# Editing a nanobody against ribosomal protein L35Ae

A proline sits in a short loop between two strands of the target, its rigid ring offering a small nonpolar surface between an aspartate and a lysine. The target is 50S ribosomal protein L35Ae from an unclassified Candidatus Bathyarchaeota archaeon, and the binder is a 118-residue nanobody. Every structure and outcome here is computed, and none is a laboratory measurement.

Target sequence: MEAVFIGYRRGPKTQNPREVLIRVRGNPGALIGRKVYWVDPKGRRSVGVIVAKHGCGDVWRARFKRPPPPQLIGSMLQIA

Starting nanobody: QVQLVESGGGLVQAGGSLRLSCAASGSTSSIYWMGWYRQAPGKERELVAAINVSGGRTYYADSVKGRFTISRDNAKNTVYLQMNSLKPEDTAVYYCAAIDLRSGRRYWGQGTQVTVSS

Folding the sequences together gives this model.
Amino acid sequence: MEAVFIGYRRGPKTQNPREVLIRVRGNPGALIGRKVYWVDPKGRRSVGVIVAKHGCGDVWRARFKRPPPPQLIGSMLQIA
Amino acid sequence: QVQLVESGGGLVQAGGSLRLSCAASGSTSSIYWMGWYRQAPGKERELVAAINVSGGRTYYADSVKGRFTISRDNAKNTVYLQMNSLKPEDTAVYYCAAIDLRSGRRYWGQGTQVTVSS
């Protein structure tokens, strides 16, 4: 299952900048607790967890220790 | 499987330029990064430059910043490394690499020799 990285959770409440916004199409069901990851240019995986739905649509929040950088906005992430 | 074919290596004088190409074929739909590593004799293989295939984000090793430029063809299966202001310490075998998002697997080309004479 794949998601699109669409941005960061708003604001300079910046003490927790590890939350990102992802869009997930299809029948998402219960995604909270599912793992999601991206891969850096050295091939290293960074794993996050879907923590909440964001609003009423198909957008979710995921928490990473090492989030994708802004230049990867629009790219795919893998939901495990 | 993914096949990577490099071209453009050779012998060049210090201060000169070369352009490497890498064409990818096969099961390329989930390739996430493409780029180059290099390995000089007796040294470990090091990442030189990489480009994200969906967003165009680039990465460069500090030793090549400002001299090397990675780019990708709009057809999206070919990446280029423009190498300017070459130094003898850039001498190495250059390997094209691709990283698949879904599996995390790395694929390697056969390598192309770059030799910079002083």

Numbering runs sequentially along each chain and follows no antibody scheme. The site includes that proline, target Pro41, its flanking strands, target Glu2, and a second target stretch from Gln71 to Gln78. All edits fall in the binder's three variable loops, CDR1 to CDR3. Each trial is built on and compared with the parent, the best design so far.

Trial 1. L101V and S103R alter CDR3, where Leu101 rests against target Met76 and Leu77, and Ser103 grazes target Arg45. The variant ranks far worse and cannot be placed reliably on the target. Valine may be too short for the hydrophobic patch, or the new arginine may repel target Arg45.

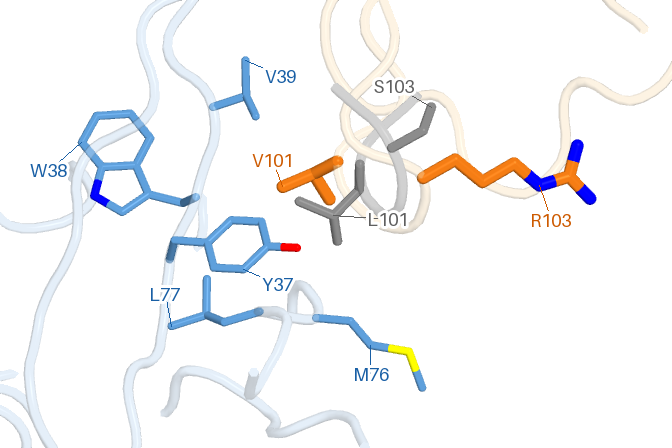
L101V and S103R near target Tyr37, Val39, Met76 and Leu77, with old side chains in gray, new ones in orange and target residues in blue. The close-ups each come from a single predicted structure, whose polar contacts are dashed; the description keeps to bonds found in a majority of the models.

Trial 2. W33L comes with R57T. In CDR1, Trp33 hydrogen-bonds to the backbone of target Val39 and Asp40 and lies against Asp40 and Pro41; in CDR2, Arg57 touches target Gln71. This pair ranks far worse, leaving the binding geometry uncertain. Leucine lacks tryptophan's broad ring and hydrogen-bond donor, though either edit could be responsible.

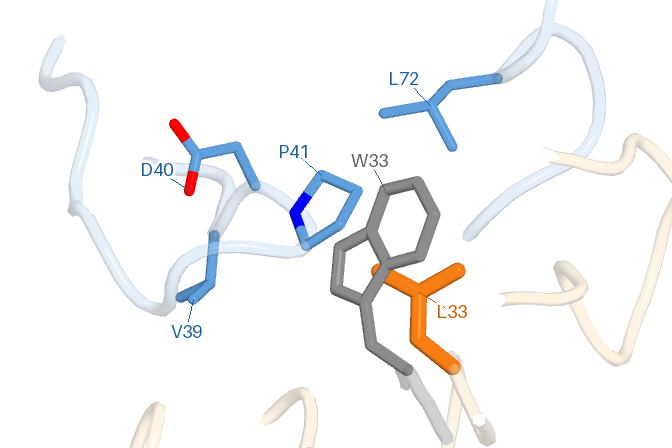
W33L beside target Val39, Asp40, Pro41 and Leu72.

Trial 3. W33Y and L101Y put tyrosines in place of the tryptophan by target Pro41 and the leucine by target Met76 and Leu77. The result ranks far worse. No dependable complex emerges, so a poor fit of tyrosine at either position remains possible.

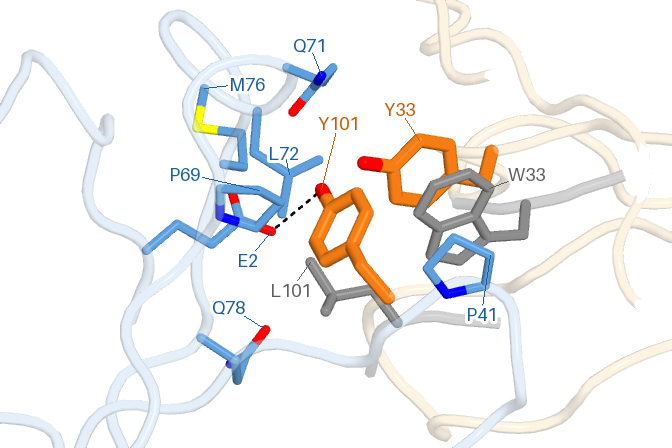
W33Y and L101Y with target Glu2, Pro41, Leu72 and Met76.

Trial 4. W33R replaces the same tryptophan, while I99Y replaces a CDR3 isoleucine that meets target Gly43. Together they rank far worse, with no trustworthy placement. Tyrosine might crowd the target loop, and flexible arginine might substitute poorly for a rigid ring.

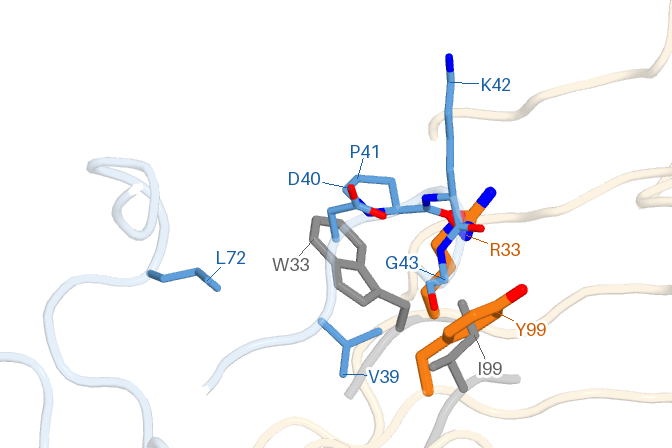
W33R and I99Y along target Val39 through Gly43.

Trial 5. W33R now appears alone, removing the indole ring that lies along target Asp40 and Pro41. It ranks far worse, and its position on the target is unresolved. This edit is therefore damaging without any contribution from I99Y.

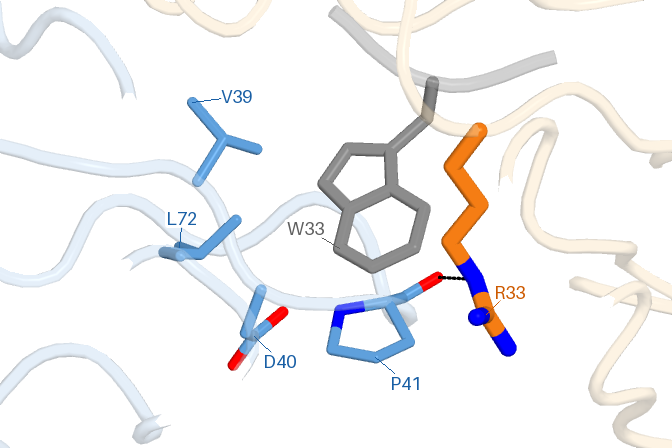
W33R near target Val39, Asp40, Pro41 and Leu72.

Trial 6. W33L alone keeps a hydrophobic side chain where the tryptophan meets target Pro41. The design ranks far worse and finds no convincing orientation. Hydrophobicity is apparently insufficient: the site probably suits indole's combination of a flat face and a well-placed NH group.

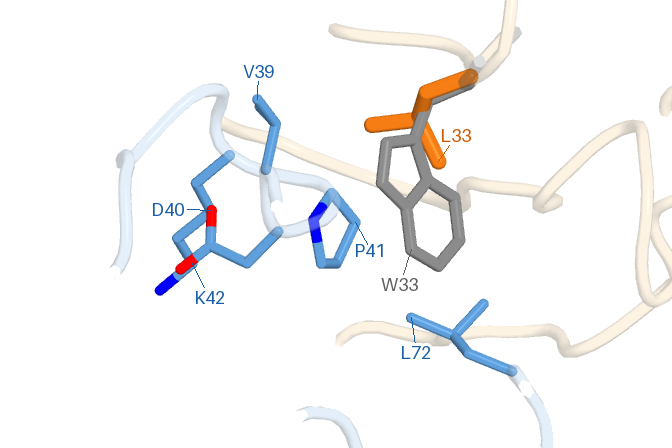
W33L, with the variant laid onto the parent's pose, beside target Val39 through Lys42 and Leu72.

Trial 7. R57E reverses the charge of the side chain touching target Gln71. The ranking is about the same, and the parent stays. Glutamate still touches that glutamine, which suggests that the sign of the charge matters little here.

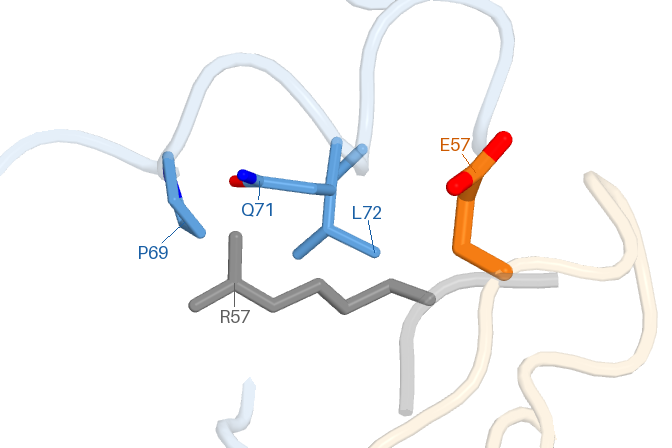
R57E beside target Pro69, Gln71 and Leu72.

Trial 8. I99L moves a branch in the side chain next to target Gly43, and S103T adds a methyl group to the serine skimming target Arg45. The variant ranks worse. Its modelled arrangement is too uncertain to show which change is responsible, or why.

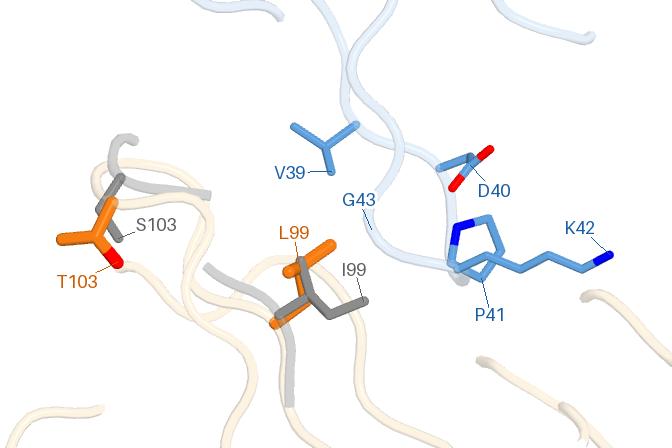
I99L and S103T with target Val39 through Gly43.

Trial 9. R57L exchanges the arginine against target Gln71 for a nonpolar residue. It ranks better and becomes the parent. Binder Leu57 keeps that contact and also reaches target Leu72. Since glutamate made little difference, the gain plausibly comes from leucine meeting leucine more than from removing a positive charge.

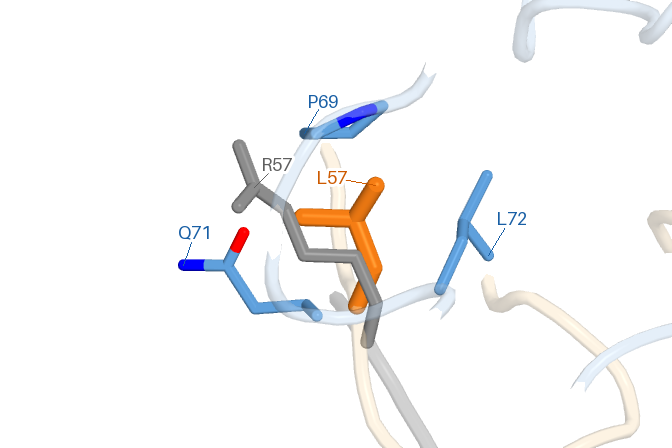
R57L next to target Pro69, Gln71 and Leu72.

Trial 10. N52Y enlarges a CDR2 residue lying against target Leu72, while S103T changes a serine with no consistent target contact in this parent. The pair ranks worse and yields no reliable complex. Tyrosine may be too bulky, but S103T also appeared in trial 8 and could share the blame.

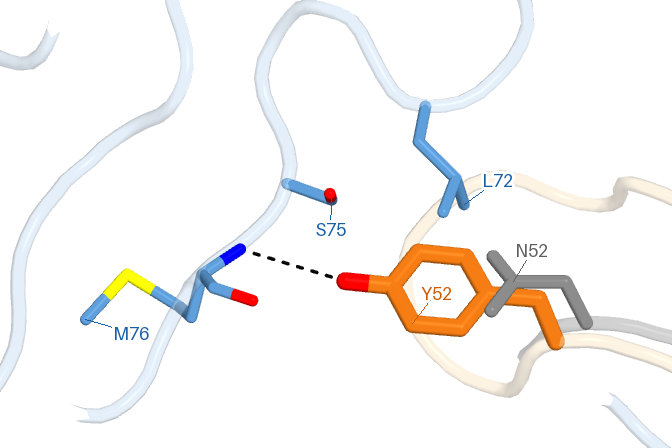
N52Y near target Leu72, Ser75 and Met76.

Trial 11. I99L is paired with R106D in CDR3. Binder Ile99 now only brushes target Val39 through Gly43, and binder Arg106 hydrogen-bonds to the backbone of target Lys42. This design ranks far worse, with its placement in doubt. Aspartate is short and its side chain cannot donate that bond, a likely cost, though I99L may contribute.

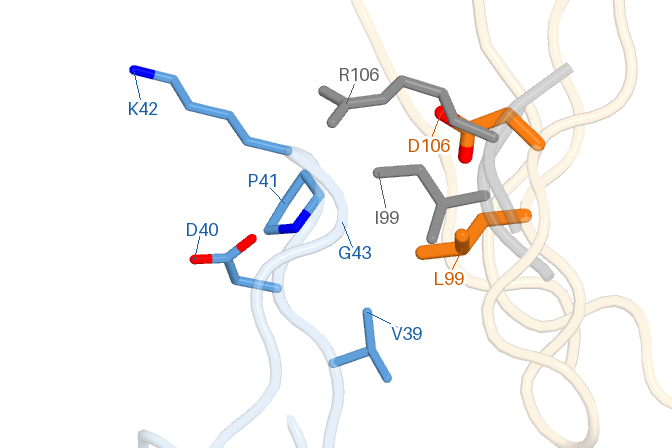
I99L and R106D by target Val39 through Gly43.

Trial 12. Y59R replaces a CDR2 ring resting on target Pro41, and I99G deletes the side chain skirting the same loop. The combination ranks far worse, and no clear binding mode is predicted. Aromatic rings pair well with proline, and glycine loosens a backbone, so either edit could unsettle this region.

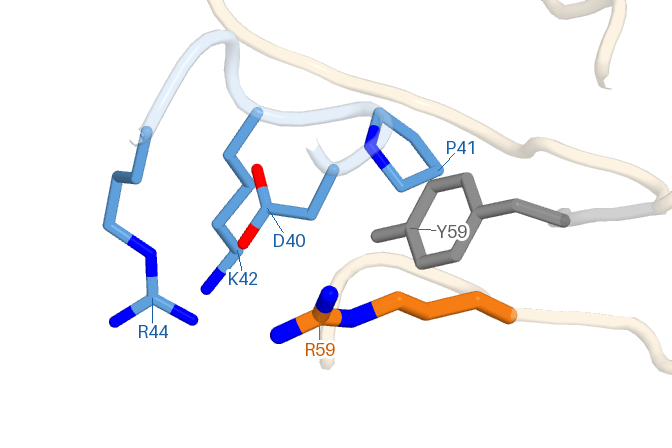
Y59R beside target Asp40, Pro41, Lys42 and Arg44.

Trial 13. N52K lengthens the residue against target Leu72, and I99V trims the one near target Gly43. The variant ranks about level with the parent and is not kept. Binder Lys52 retains its contact and hydrogen-bonds to target Ser75, while binder Val99 meets target Val39 and Gly43. Binder Tyr32 loses its own bond to that serine, so gains and losses may cancel.

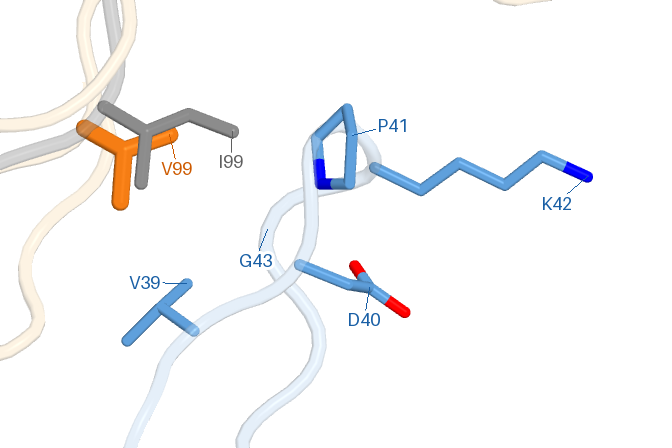
I99V along target Val39 through Gly43.

Trial 14. G55S in CDR2 and G104A in CDR3 give side chains to glycines that make no lasting target contact. The design ranks better, and both edits carry forward. Binder Ser55 now touches target Leu72, and binder Ala104 touches target Arg45. Added contact or stiffer loops could explain the gain, which cannot be assigned to either edit alone.

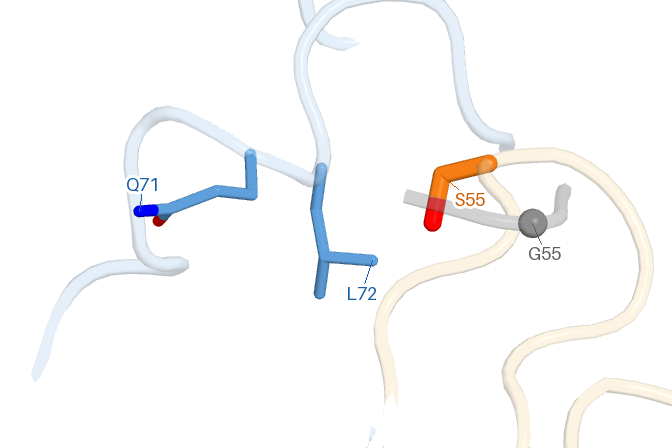
G55S near target Gln71 and Leu72.

Trial 15. S55T and L57I introduce beta-branched residues where binder Ser55 meets target Leu72 and binder Leu57 meets target Gln71 and Leu72. Ranking better, this variant becomes the parent. The threonine lies against target Gly74 and Ser75, while the isoleucine keeps only target Gln71. Branching near the backbone may steady CDR2; a contact from position 57 to target Leu72 appears dispensable here.

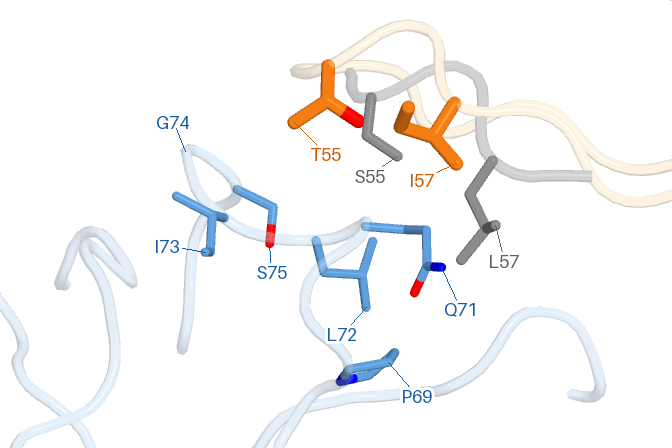
S55T and L57I with target Gln71 through Ser75.

Trial 16. Y32M and S54I come next. In CDR1, Tyr32 contacts target Val39, Ser75 and Met76, hydrogen-bonding to the serine and the methionine's backbone; in CDR2, Ser54 lightly touches target Gly74 through Met76. The pair ranks better and is kept. Binder Met32 retains contact with target Val39 and Met76, and binder Ile54 settles against target Ser75, to which binder Asn52 now hydrogen-bonds. Binder Trp33 trades its bond to the target Asp40 backbone for packing against target Val39, and binder Leu101 gains target Tyr37. Closer nonpolar packing may outweigh the lost hydrogen bonds, though neither edit is tested alone.

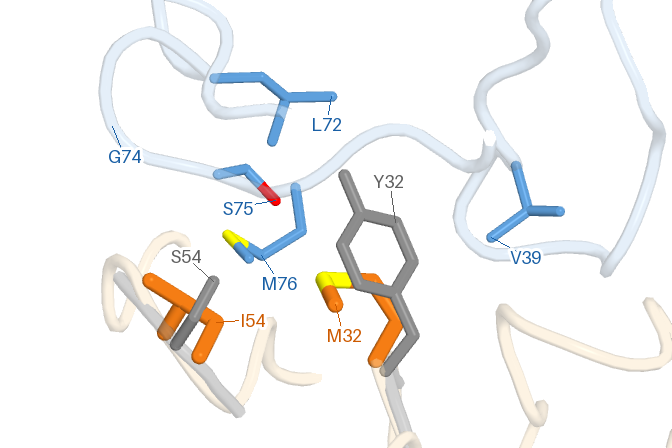
Y32M and S54I among target Val39, Leu72, Ser75 and Met76.

Trial 17. T55S removes a methyl group from the threonine now against target Leu72 and Ser75, while S103T adds one to the serine grazing target Tyr37. The result ranks far worse. Binder Ser55 only skims target Gln71 and Leu72, and binder Thr103 stays peripheral. Binder Arg102 loses its salt bridge to target Glu2, and binder Leu101 and Ala104 lose their packing with target Tyr37. Both loops seem disturbed, and either edit could contribute.

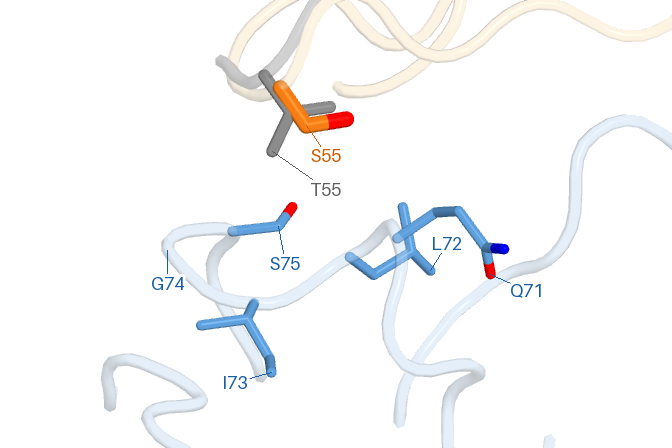
T55S beside target Gln71 through Ser75.

Trial 18. L101Y alone replaces a leucine nestled among target Tyr37, Val39, Met76, Leu77 and Gln78, with its backbone hydrogen-bonded to that tyrosine. It ranks worse. Binder Tyr101 touches and hydrogen-bonds to target Glu2 but keeps only Met76 of the former partners. Binder Met32 and Trp33 lose their packing against target Val39, although the tryptophan regains its bond to the target Asp40 backbone. The larger ring probably fits poorly and shifts the interface.

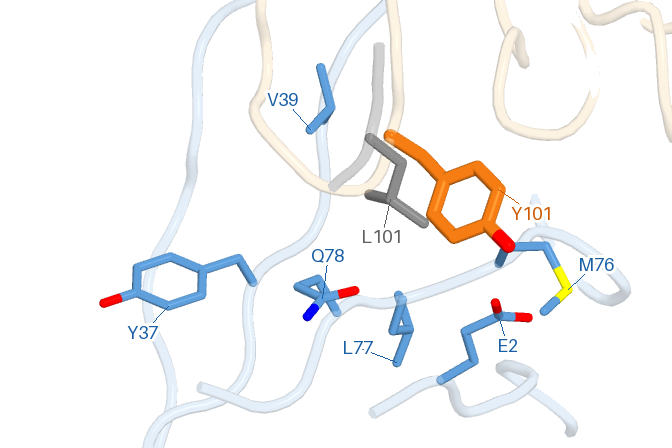
L101Y among target Glu2, Tyr37, Val39 and Met76 through Gln78.

Trial 19. T55S and L101Y together change the threonine by target Leu72 and Ser75 and the leucine between target Tyr37 and Met76. This combination ranks far worse. Binder Ser55 makes only glancing contact with target Ile73 and Ser75, binder Tyr101 again bonds to target Glu2, and binder Trp33 and Ile99 lose their packing with target Val39. The drop exceeds that of L101Y alone, suggesting that threonine's methyl group helps seat CDR2.

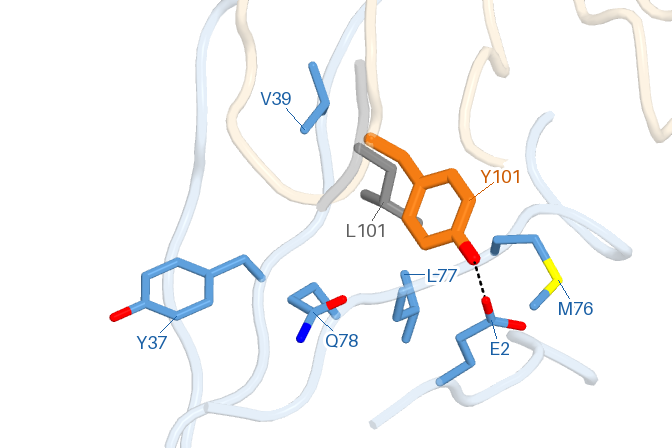
L101Y in the double variant, with target Glu2, Tyr37, Val39 and Met76 through Gln78.

The best design overall comes from trial 16. It carries Y32M, S54I, G55T, R57I and G104A relative to the start, ranks far better than that design, and has a confidently predicted interface.

Final nanobody: QVQLVESGGGLVQAGGSLRLSCAASGSTSSIMWMGWYRQAPGKERELVAAINVITGITYYADSVKGRFTISRDNAKNTVYLQMNSLKPEDTAVYYCAAIDLRSARRYWGQGTQVTVSS

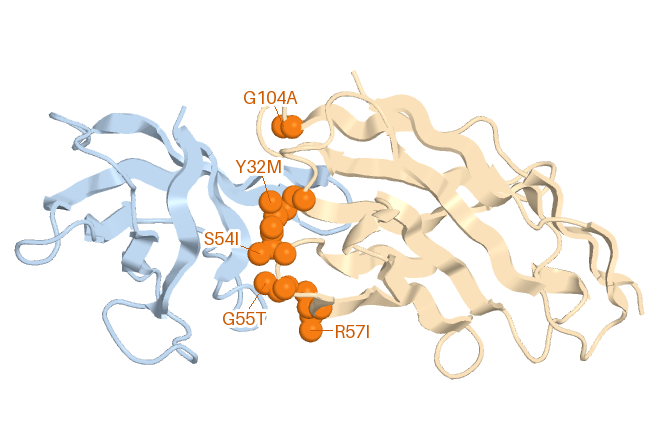
The whole final complex, with the target in pale blue, the binder in pale orange and side chains that differ from the start as orange spheres.

Around target Pro41, the predictions favor keeping the starting residues. Binder Trp33 has the clearest support, offering a broad ring and a hydrogen bond to the target Val39 backbone. Binder Tyr59 and framework Leu47 also cover the proline, binder Ile99 lies alongside the loop, and binder Arg106 bonds to the target Lys42 backbone, though none of these four is edited alone.

Along target Gln71 to Gln78, the predictions favor mostly nonpolar, moderately sized binder side chains: Met32, Ile54, Thr55, isoleucine or leucine at 57, and Leu101. Polar contacts complete the modelled interface, with binder Asn52 bonding to target Ser75 and binder Arg102 pairing with target Glu2, while the small binder Ala104 fits against target Tyr37 and Arg45.

The predictions disfavor replacing binder Trp33, placing tyrosine at 101 and, at least alongside that tyrosine, trimming Thr55 to serine. Tyrosine at 52 or 99, leucine or glycine at 99, arginine at 59, valine at 101, aspartate at 106 and changes at 103 also call for caution, although the evidence against them comes only from paired edits.